# Substitutions in a nanobody against an ABM domain-containing protein

The target, an ABM domain-containing protein: MALKLIAEDFIQPDCIDSVLPLYQELVEKTRTEAGCIAYDLYHDHKQIGHFVFIEEWVDRSALERHVQSEHFQRLVPQIDQYQTQAGRFTHLHGFETLLPNKEDQ

The starting nanobody (VHH), numbered sequentially rather than by an antibody scheme: EVQLVESGGGVVQPGGSLRLSCAASGFTISGLWLYWYRQAAGIERELIASITPGGTTKYVDSVKGRFTISRDNSENTMYLQMNSLRAEDTGLYYCATYIADDDIIQTVWGQGTLVTVSS

Predicted complex (target, then binder):
Amino acid sequence: MALKLIAEDFIQPDCIDSVLPLYQELVEKTRTEAGCIAYDLYHDHKQIGHFVFIEEWVDRSALERHVQSEHFQRLVPQIDQYQTQAGRFTHLHGFETLLPNKEDQ
Amino acid sequence: EVQLVESGGGVVQPGGSLRLSCAASGFTISGLWLYWYRQAAGIERELIASITPGGTTKYVDSVKGRFTISRDNSENTMYLQMNSLRAEDTGLYYCATYIADDDIIQTVWGQGTLVTVSS
């Protein structure tokens, strides 16, 4: 079953210029991974330094390979040194999983 | 249930040596990059050493030549050999790694082990 994730980073505003090339490489290389359905990075227009990844992976094994990848392990610790607080990860399900069988509706 | 536990910290004179250990439980380290950080009082945590699954190491300049990171995958443990210790090496030492667990990405941190270098 595909995994849908939100990952949030909180970057020191003074360090955004230093982190942008790291983010650029991380996004570019992650999008080439087998099993990466979507890997999109956004910045929050009302909170400087708040960055949000919207990610989708074909299965758990794809996410495991992503975390074990050279680009993740090289880039993410460097990015994390610029954070003002710990990042946050949220695993999402479609709201329809809370509904009764769709065929009866 | 995933855990990293540091040990081996203590009080040592300048020029002395300590060996820190970082034992993992609830997951296997063999495919993971592993990291040592340190935190001096009033300062943010600093990445000081890393080791790849294949054993390639990297260090910040302030510890290069004095500290050696190593791993023993069969013991599920990583080490930091600290030689020629200086007063500025005083601080809490943390091990860390990144895992995919429970359908999310998780940073696993130890609780830290205190190293005090004093005359």

All structures and outcomes here are predictions, with no binding experiment behind them.

## 1. Y35F

The binder's Y35, in CDR1, rests against target P77 and hydrogen-bonds to the side chain and backbone of target Q73. Y35F removes only its hydroxyl.

The substitution is predicted to be advantageous, and this candidate becomes the reference, the design on which further substitutions are made and judged. F35 keeps the P77 contact without the hydrogen bonds. Those bonds may not repay the cost of taking a hydroxyl out of water.

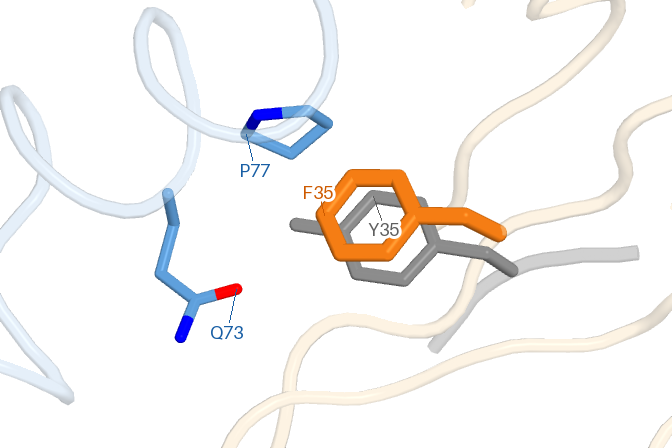
Y35F, with the old side chain in gray, the new one in orange, and target Q73 and P77 in blue. Each close-up shows one of several predicted models, with close polar atoms joined by dashes; some don't hold up in repeat predictions, and the text doesn't count them.

## 2. Y98K + D103R

Both positions lie in CDR3. Y98 contacts target F72, V76, P77 and D80, hydrogen-bonding to the last. D103 touches target L3 and H91 and forms a salt bridge with R60.

The predicted effect is strongly negative, and the reference stands. No reliable bound arrangement emerges. Plausibly, lysine suits the nonpolar patch poorly and arginine repels target R60, but the two effects cannot be separated.

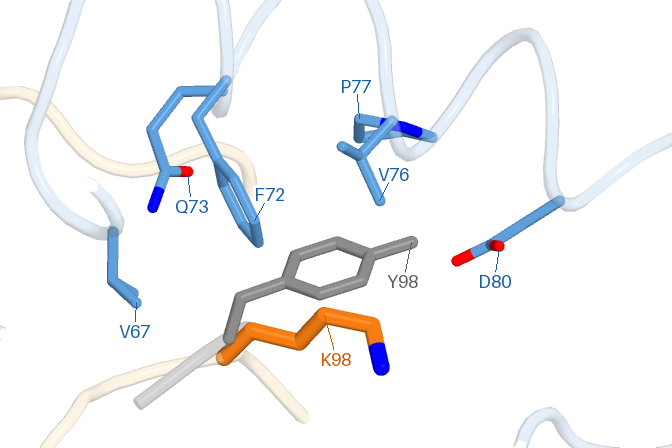
Y98K beside target F72, V76, P77 and D80.

## 3. F35Y + Q106N

F35Y returns the hydroxyl to the ring lying on target P77. Q106N shortens a CDR3 residue that has no lasting target contact.

By the score, this candidate is inferior to the reference and is dropped. Y35 regains its hydrogen bonds to target Q73, while N106 remains unengaged. The result agrees with the preference for phenylalanine in candidate 1, although Q106N may contribute.

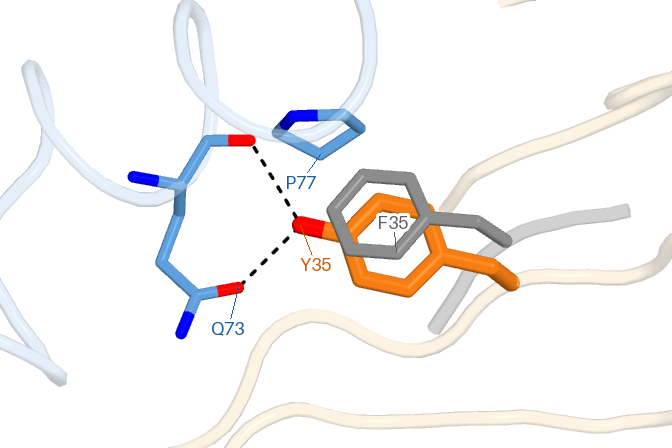
F35Y with target Q73 and P77.

## 4. L32H + D103Y

L32, in CDR1, only grazes target Q68. The binder's D103 pairs with target R60 and lies against L3 and H91.

The pair is computed to be unfavorable and is not kept. H32 now touches and hydrogen-bonds to target Q68, but Y103 retains only the H91 contact. The losses at position 103 may outweigh a new polar contact that must compete with water.

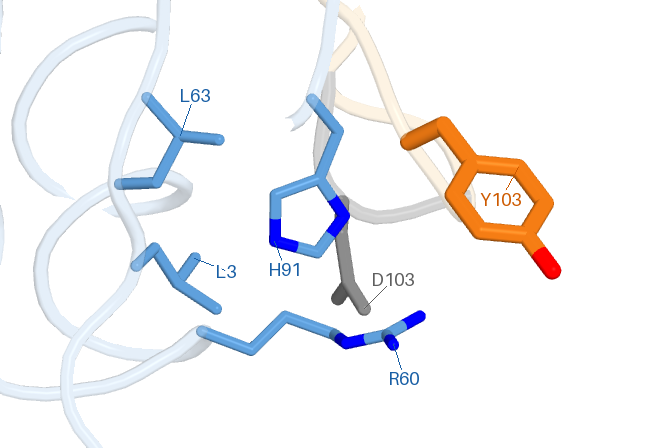
D103Y among target L3, R60, L63 and H91.

## 5. Y98T + D103S

Small hydroxyl-bearing residues replace Y98, which spans target F72, V76, P77 and D80, and D103, the partner of target R60.

These substitutions are predicted to be damaging, so the reference is unchanged. T98 and S103 hardly reach the target, and the nanobody shifts: its F35 moves from target P77 to Q73, and its W33 hydrogen-bonds to target Q68. The smaller side chains probably cannot hold CDR3 in its former seat.

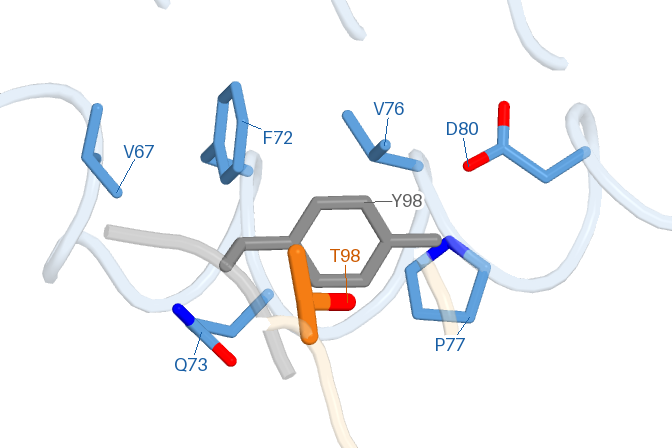
Y98T near target F72, Q73, V76, P77 and D80.

## 6. A100F + I105V

In CDR3, A100 touches target L63 and E64, while I105 contacts target L63, V67, F72 and F89. The first side chain grows and the second shrinks.

The predicted effect is positive, and both substitutions enter the reference. F100 reaches target R60 as well as L63 and E64, and V105 keeps V67 and F89. The ring likely covers more of the target helix, including the nonpolar stems of its charged residues, though neither substitution is tested alone here.

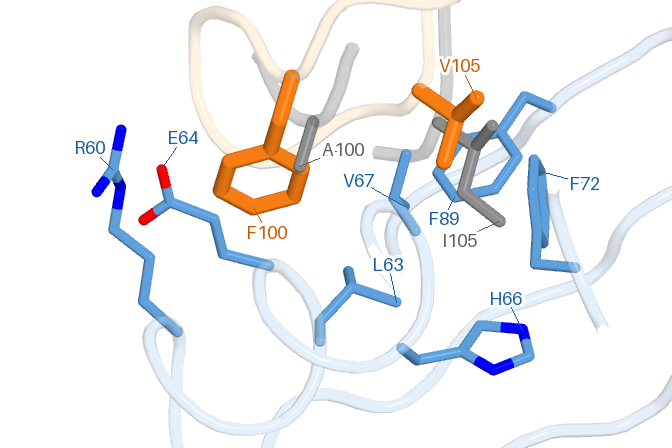
A100F + I105V with target R60, L63, E64, V67, F72 and F89.

## 7. F35R + I104V

F35R puts a charged side chain where a ring meets target P77. I104V trims a CDR3 residue that touches target F89 in the current reference.

The candidate is far inferior by the score and is set aside. It cannot be placed on the target with confidence, so its contacts are unknown. Burying a charge against proline is a plausible cause, but I104V may share the responsibility.

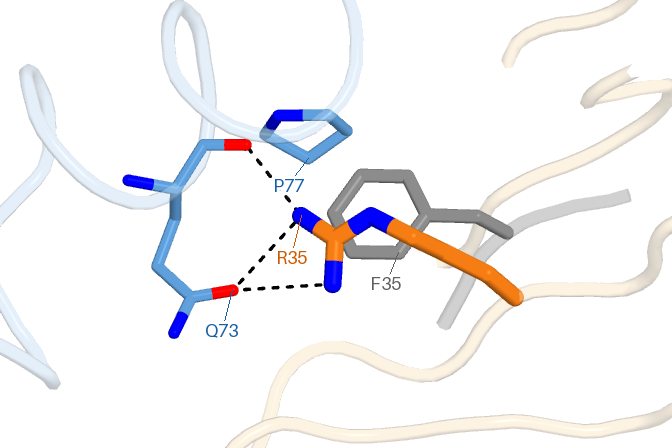
F35R next to target Q73 and P77.

## 8. D101S

D101, in CDR3, makes no persistent contact with the target. Serine removes its negative charge.

The substitution is predicted to be tolerated, with essentially no change, and the reference keeps D101. S101 does not engage the target either, suggesting that this side chain matters little here.

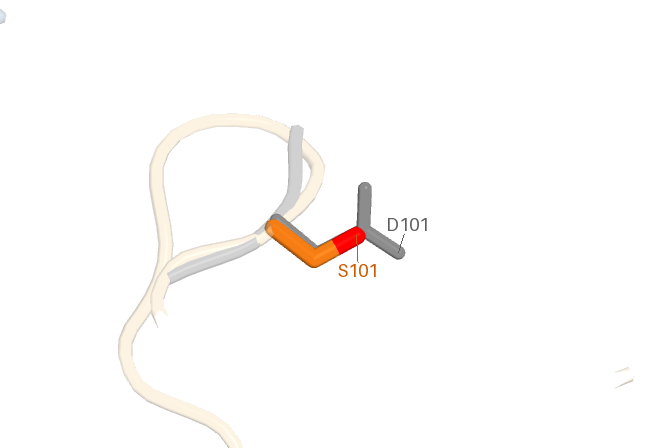
D101S, with no target residue near enough to draw.

## 9. W33E

W33, in CDR1, lies against target E70 and Q73. Glutamate exchanges its broad ring system for a flexible acid.

This single substitution is computed to be highly unfavorable, and W33 stays. E33 touches only target Q73. The likely costs are lost aromatic surface and a negative charge in the neighborhood of target E70.

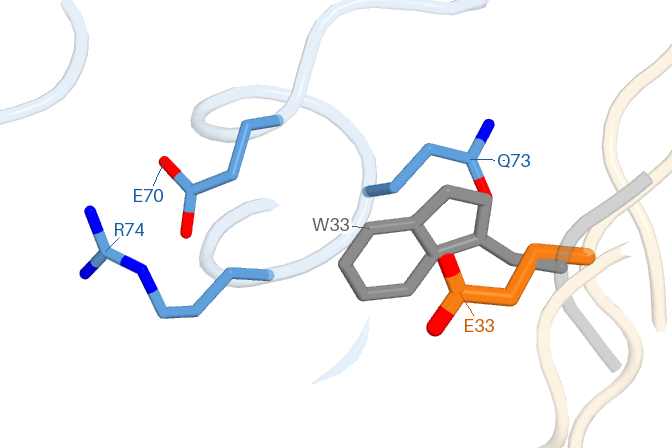
W33E beside target E70, Q73 and R74.

## 10. W33Y + Y98F

Both positions remain aromatic. W33 contacts target E70 and Q73, while Y98 covers target F72, V76 and P77 and hydrogen-bonds to D80.

The pair is predicted to be severely damaging and is discarded. No dependable model of the complex results. Phenylalanine lacks the hydroxyl that can bond to target D80, and tyrosine is smaller than tryptophan, so either conservative exchange could matter.

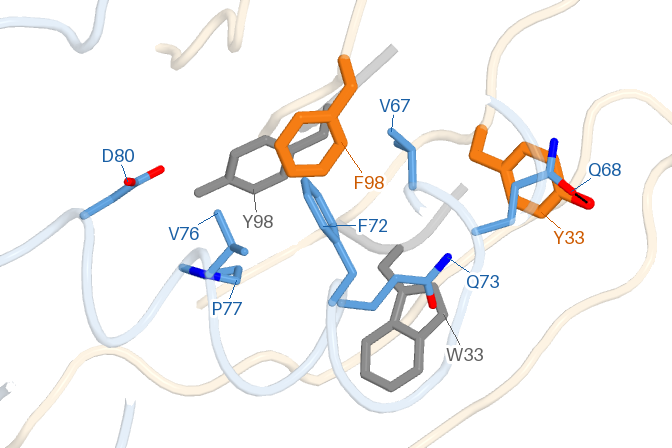
W33Y + Y98F with target F72, Q73, V76, P77 and D80.

## 11. F100H

The binder's F100 lies across target R60, L63 and E64. Histidine offers a smaller, more polar ring.

The predicted effect is sharply negative, leaving F100 in place. H100 keeps target L63 and E64 but loses R60, and framework R45 of the binder loses target Q81. Because the substitution comes alone, it suggests that this position benefits from nonpolar bulk, which not every ring supplies.

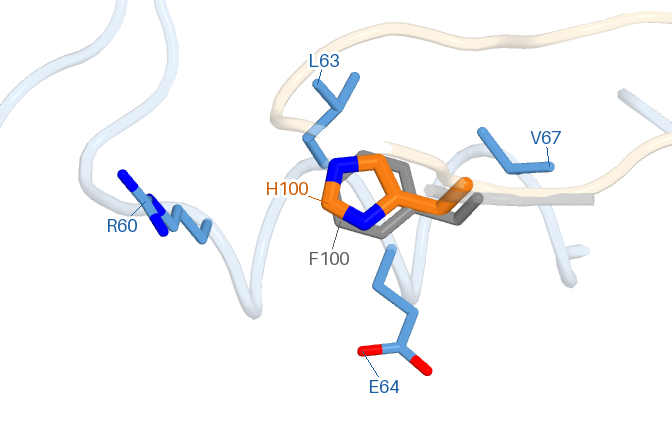
F100H against target R60, L63, E64 and V67.

## 12. W33F + V105S

W33F reduces the ring that meets target E70 and Q73. V105S makes the residue on target V67 and F89 smaller and polar.

This candidate is inferior by the score and is not carried forward. F33 touches target Q68 and Q73, and S105 keeps only F89. The nanobody repositions, with its F35 leaving target P77 and its E44 hydrogen-bonding to target S18 and Y82. These new bonds apparently do not make up for the disturbed packing.

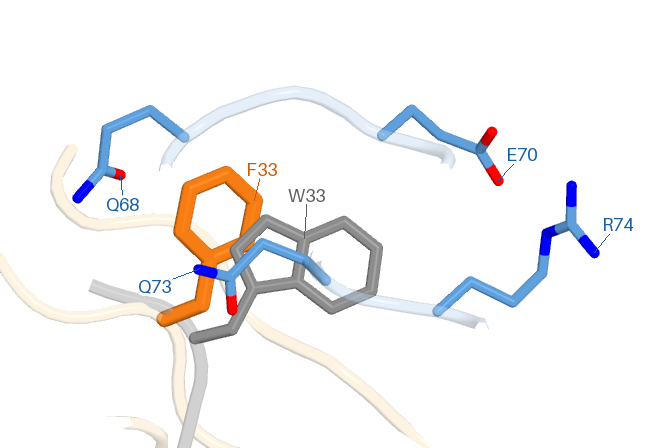
W33F near target Q68, E70, Q73 and R74.

## 13. I104L + T107K

I104L moves the branch point of the CDR3 side chain touching target F89. T107K lengthens and charges a residue of the same loop that has no stable target contact.

The combination is computed to be favorable and becomes the reference. L104 contacts target L63 and H91, and K107 forms salt bridges with target D9 and D80. Target R60 loses its salt bridge to binder D103 but gains a backbone hydrogen bond with binder D101. Placing lysine near two acids is an attractive explanation, although leucine's fit may also help.

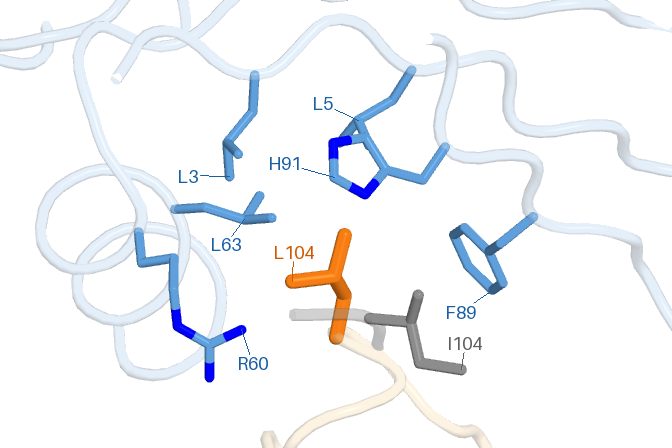
I104L among target R60, L63, F89 and H91.

## 14. W33Y + K107T

W33 touches target Q73 in this reference, and K107 bridges target D9 and D80. The candidate shrinks the ring and restores threonine.

Together they are predicted to be very damaging, and neither is adopted. Y33 still meets target Q73, but T107 only brushes D80, and binder L104 loses target L63. The missing salt bridges probably matter, and the smaller ring may add to the loss.

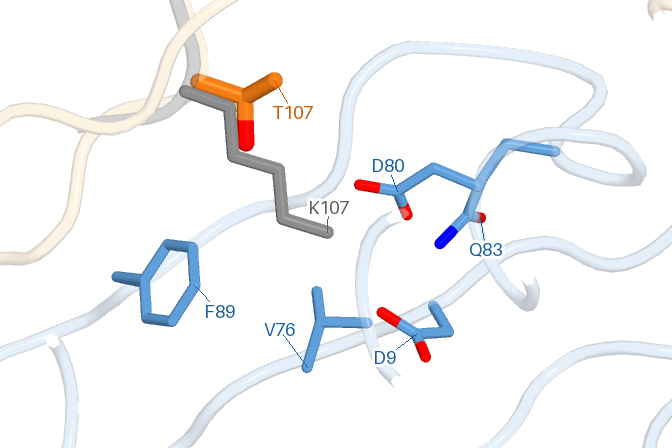
K107T with target D9 and D80.

## 15. F100L + K107D

F100L replaces the ring on target R60, L63 and E64 with an aliphatic side chain. K107D reverses the charge facing target D9 and D80.

By the score, the candidate is much inferior, and the reference holds. L100 touches the same target residues as F100, whereas D107 loses the salt bridges and sits near the negative D80. Repulsion is the more evident explanation, though this does not show leucine to be harmless.

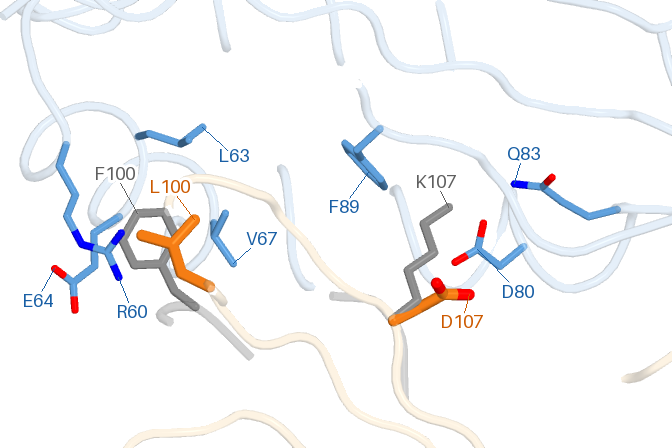
F100L + K107D with target R60, L63, E64 and D80.

## 16. W33F + V105A

Both side chains become smaller. W33 contacts target Q73, and V105 now sits against target L63, V67 and F89.

The pair is computed to be strongly unfavorable and is rejected. F33 keeps target Q73, A105 loses L63, and the binder's neighboring L104 loses both L63 and H91. Alanine may loosen this stretch of CDR3, while phenylalanine offers less surface than tryptophan.

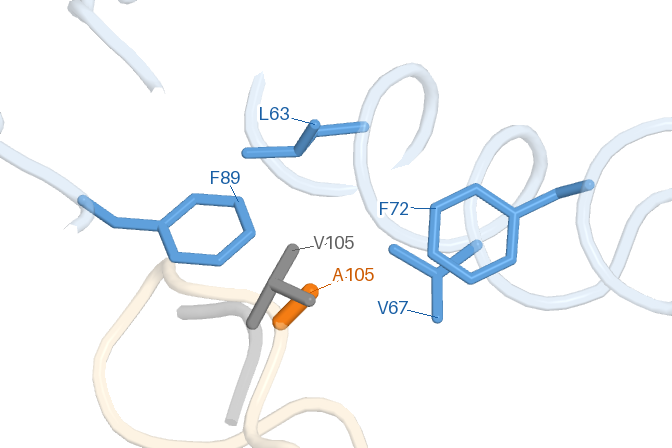
V105A beside target L63, V67, F72 and F89.

## 17. F35Y + V105S

Each substitution introduces a hydroxyl, one where F35 meets target P77 and one where V105 meets target L63, V67 and F89.

The predicted effect is negative, so the reference remains. Y35 again hydrogen-bonds to target Q73, while S105 only skims V67 and F89. Both sites seem better served by nonpolar packing.

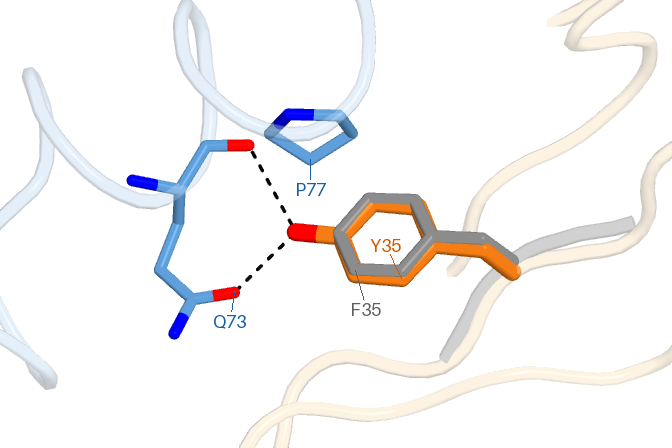
F35Y alongside target Q73 and P77.

## 18. L104V + K107E

L104V shortens the side chain on target L63 and H91. K107E places an acid where lysine pairs with target D9 and D80.

This candidate is predicted to be highly damaging and is not retained. V104 has no sustained target contact, and E107 brings its negative charge close to target D80. Binder D103 recovers its salt bridge to target R60, which apparently cannot offset the repulsion and lost packing.

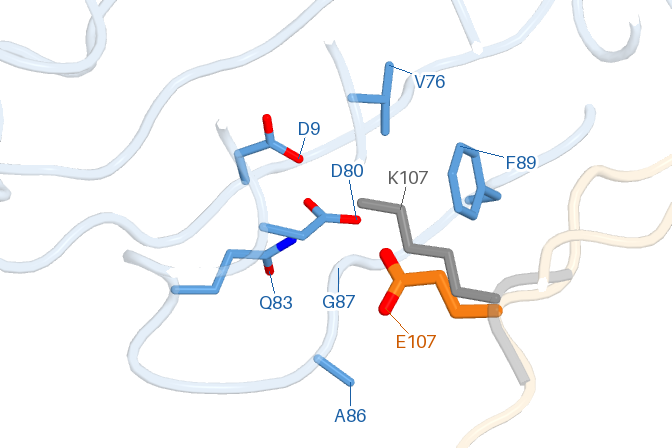
K107E near target D9 and D80.

## What the target wants from a binder

The best design overall is candidate 13, carrying Y35F + A100F + I104L + I105V + T107K. It is far superior to the starting nanobody by the score, and its interface is predicted with confidence.

Its sequence: EVQLVESGGGVVQPGGSLRLSCAASGFTISGLWLFWYRQAAGIERELIASITPGGTTKYVDSVKGRFTISRDNSENTMYLQMNSLRAEDTGLYYCATYIFDDDLVQKVWGQGTLVTVSS

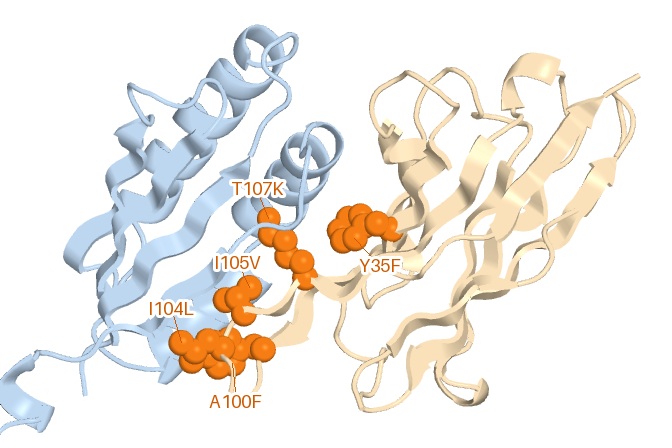
The final complex, with the target in pale blue, the binder in pale orange, and side chains that differ from the start as orange spheres.

The predictions favor aromatic side chains along the target's helices. Single substitutions give the clearest evidence: tryptophan over glutamate at binder position 33, against target Q73; phenylalanine over tyrosine at 35, on P77; and phenylalanine over histidine at 100, across R60, L63 and E64.

Paired substitutions support the rest less directly. They favor tyrosine at binder position 98, covering target F72, V76 and P77 while bonding to D80; leucine at 104 and valine at 105, on the surface formed by target L63, V67, F89 and H91; and lysine at 107, facing target D9 and D80. The binder's framework residues Y37, R45, L47 and W109 add contacts between target P77 and Q81, but are never varied.

The predictions argue against an acid at binder position 107, charges in place of the interface rings, and smaller or more polar residues at the packing sites. Extra hydrogen bonds are no guarantee of improvement against this target.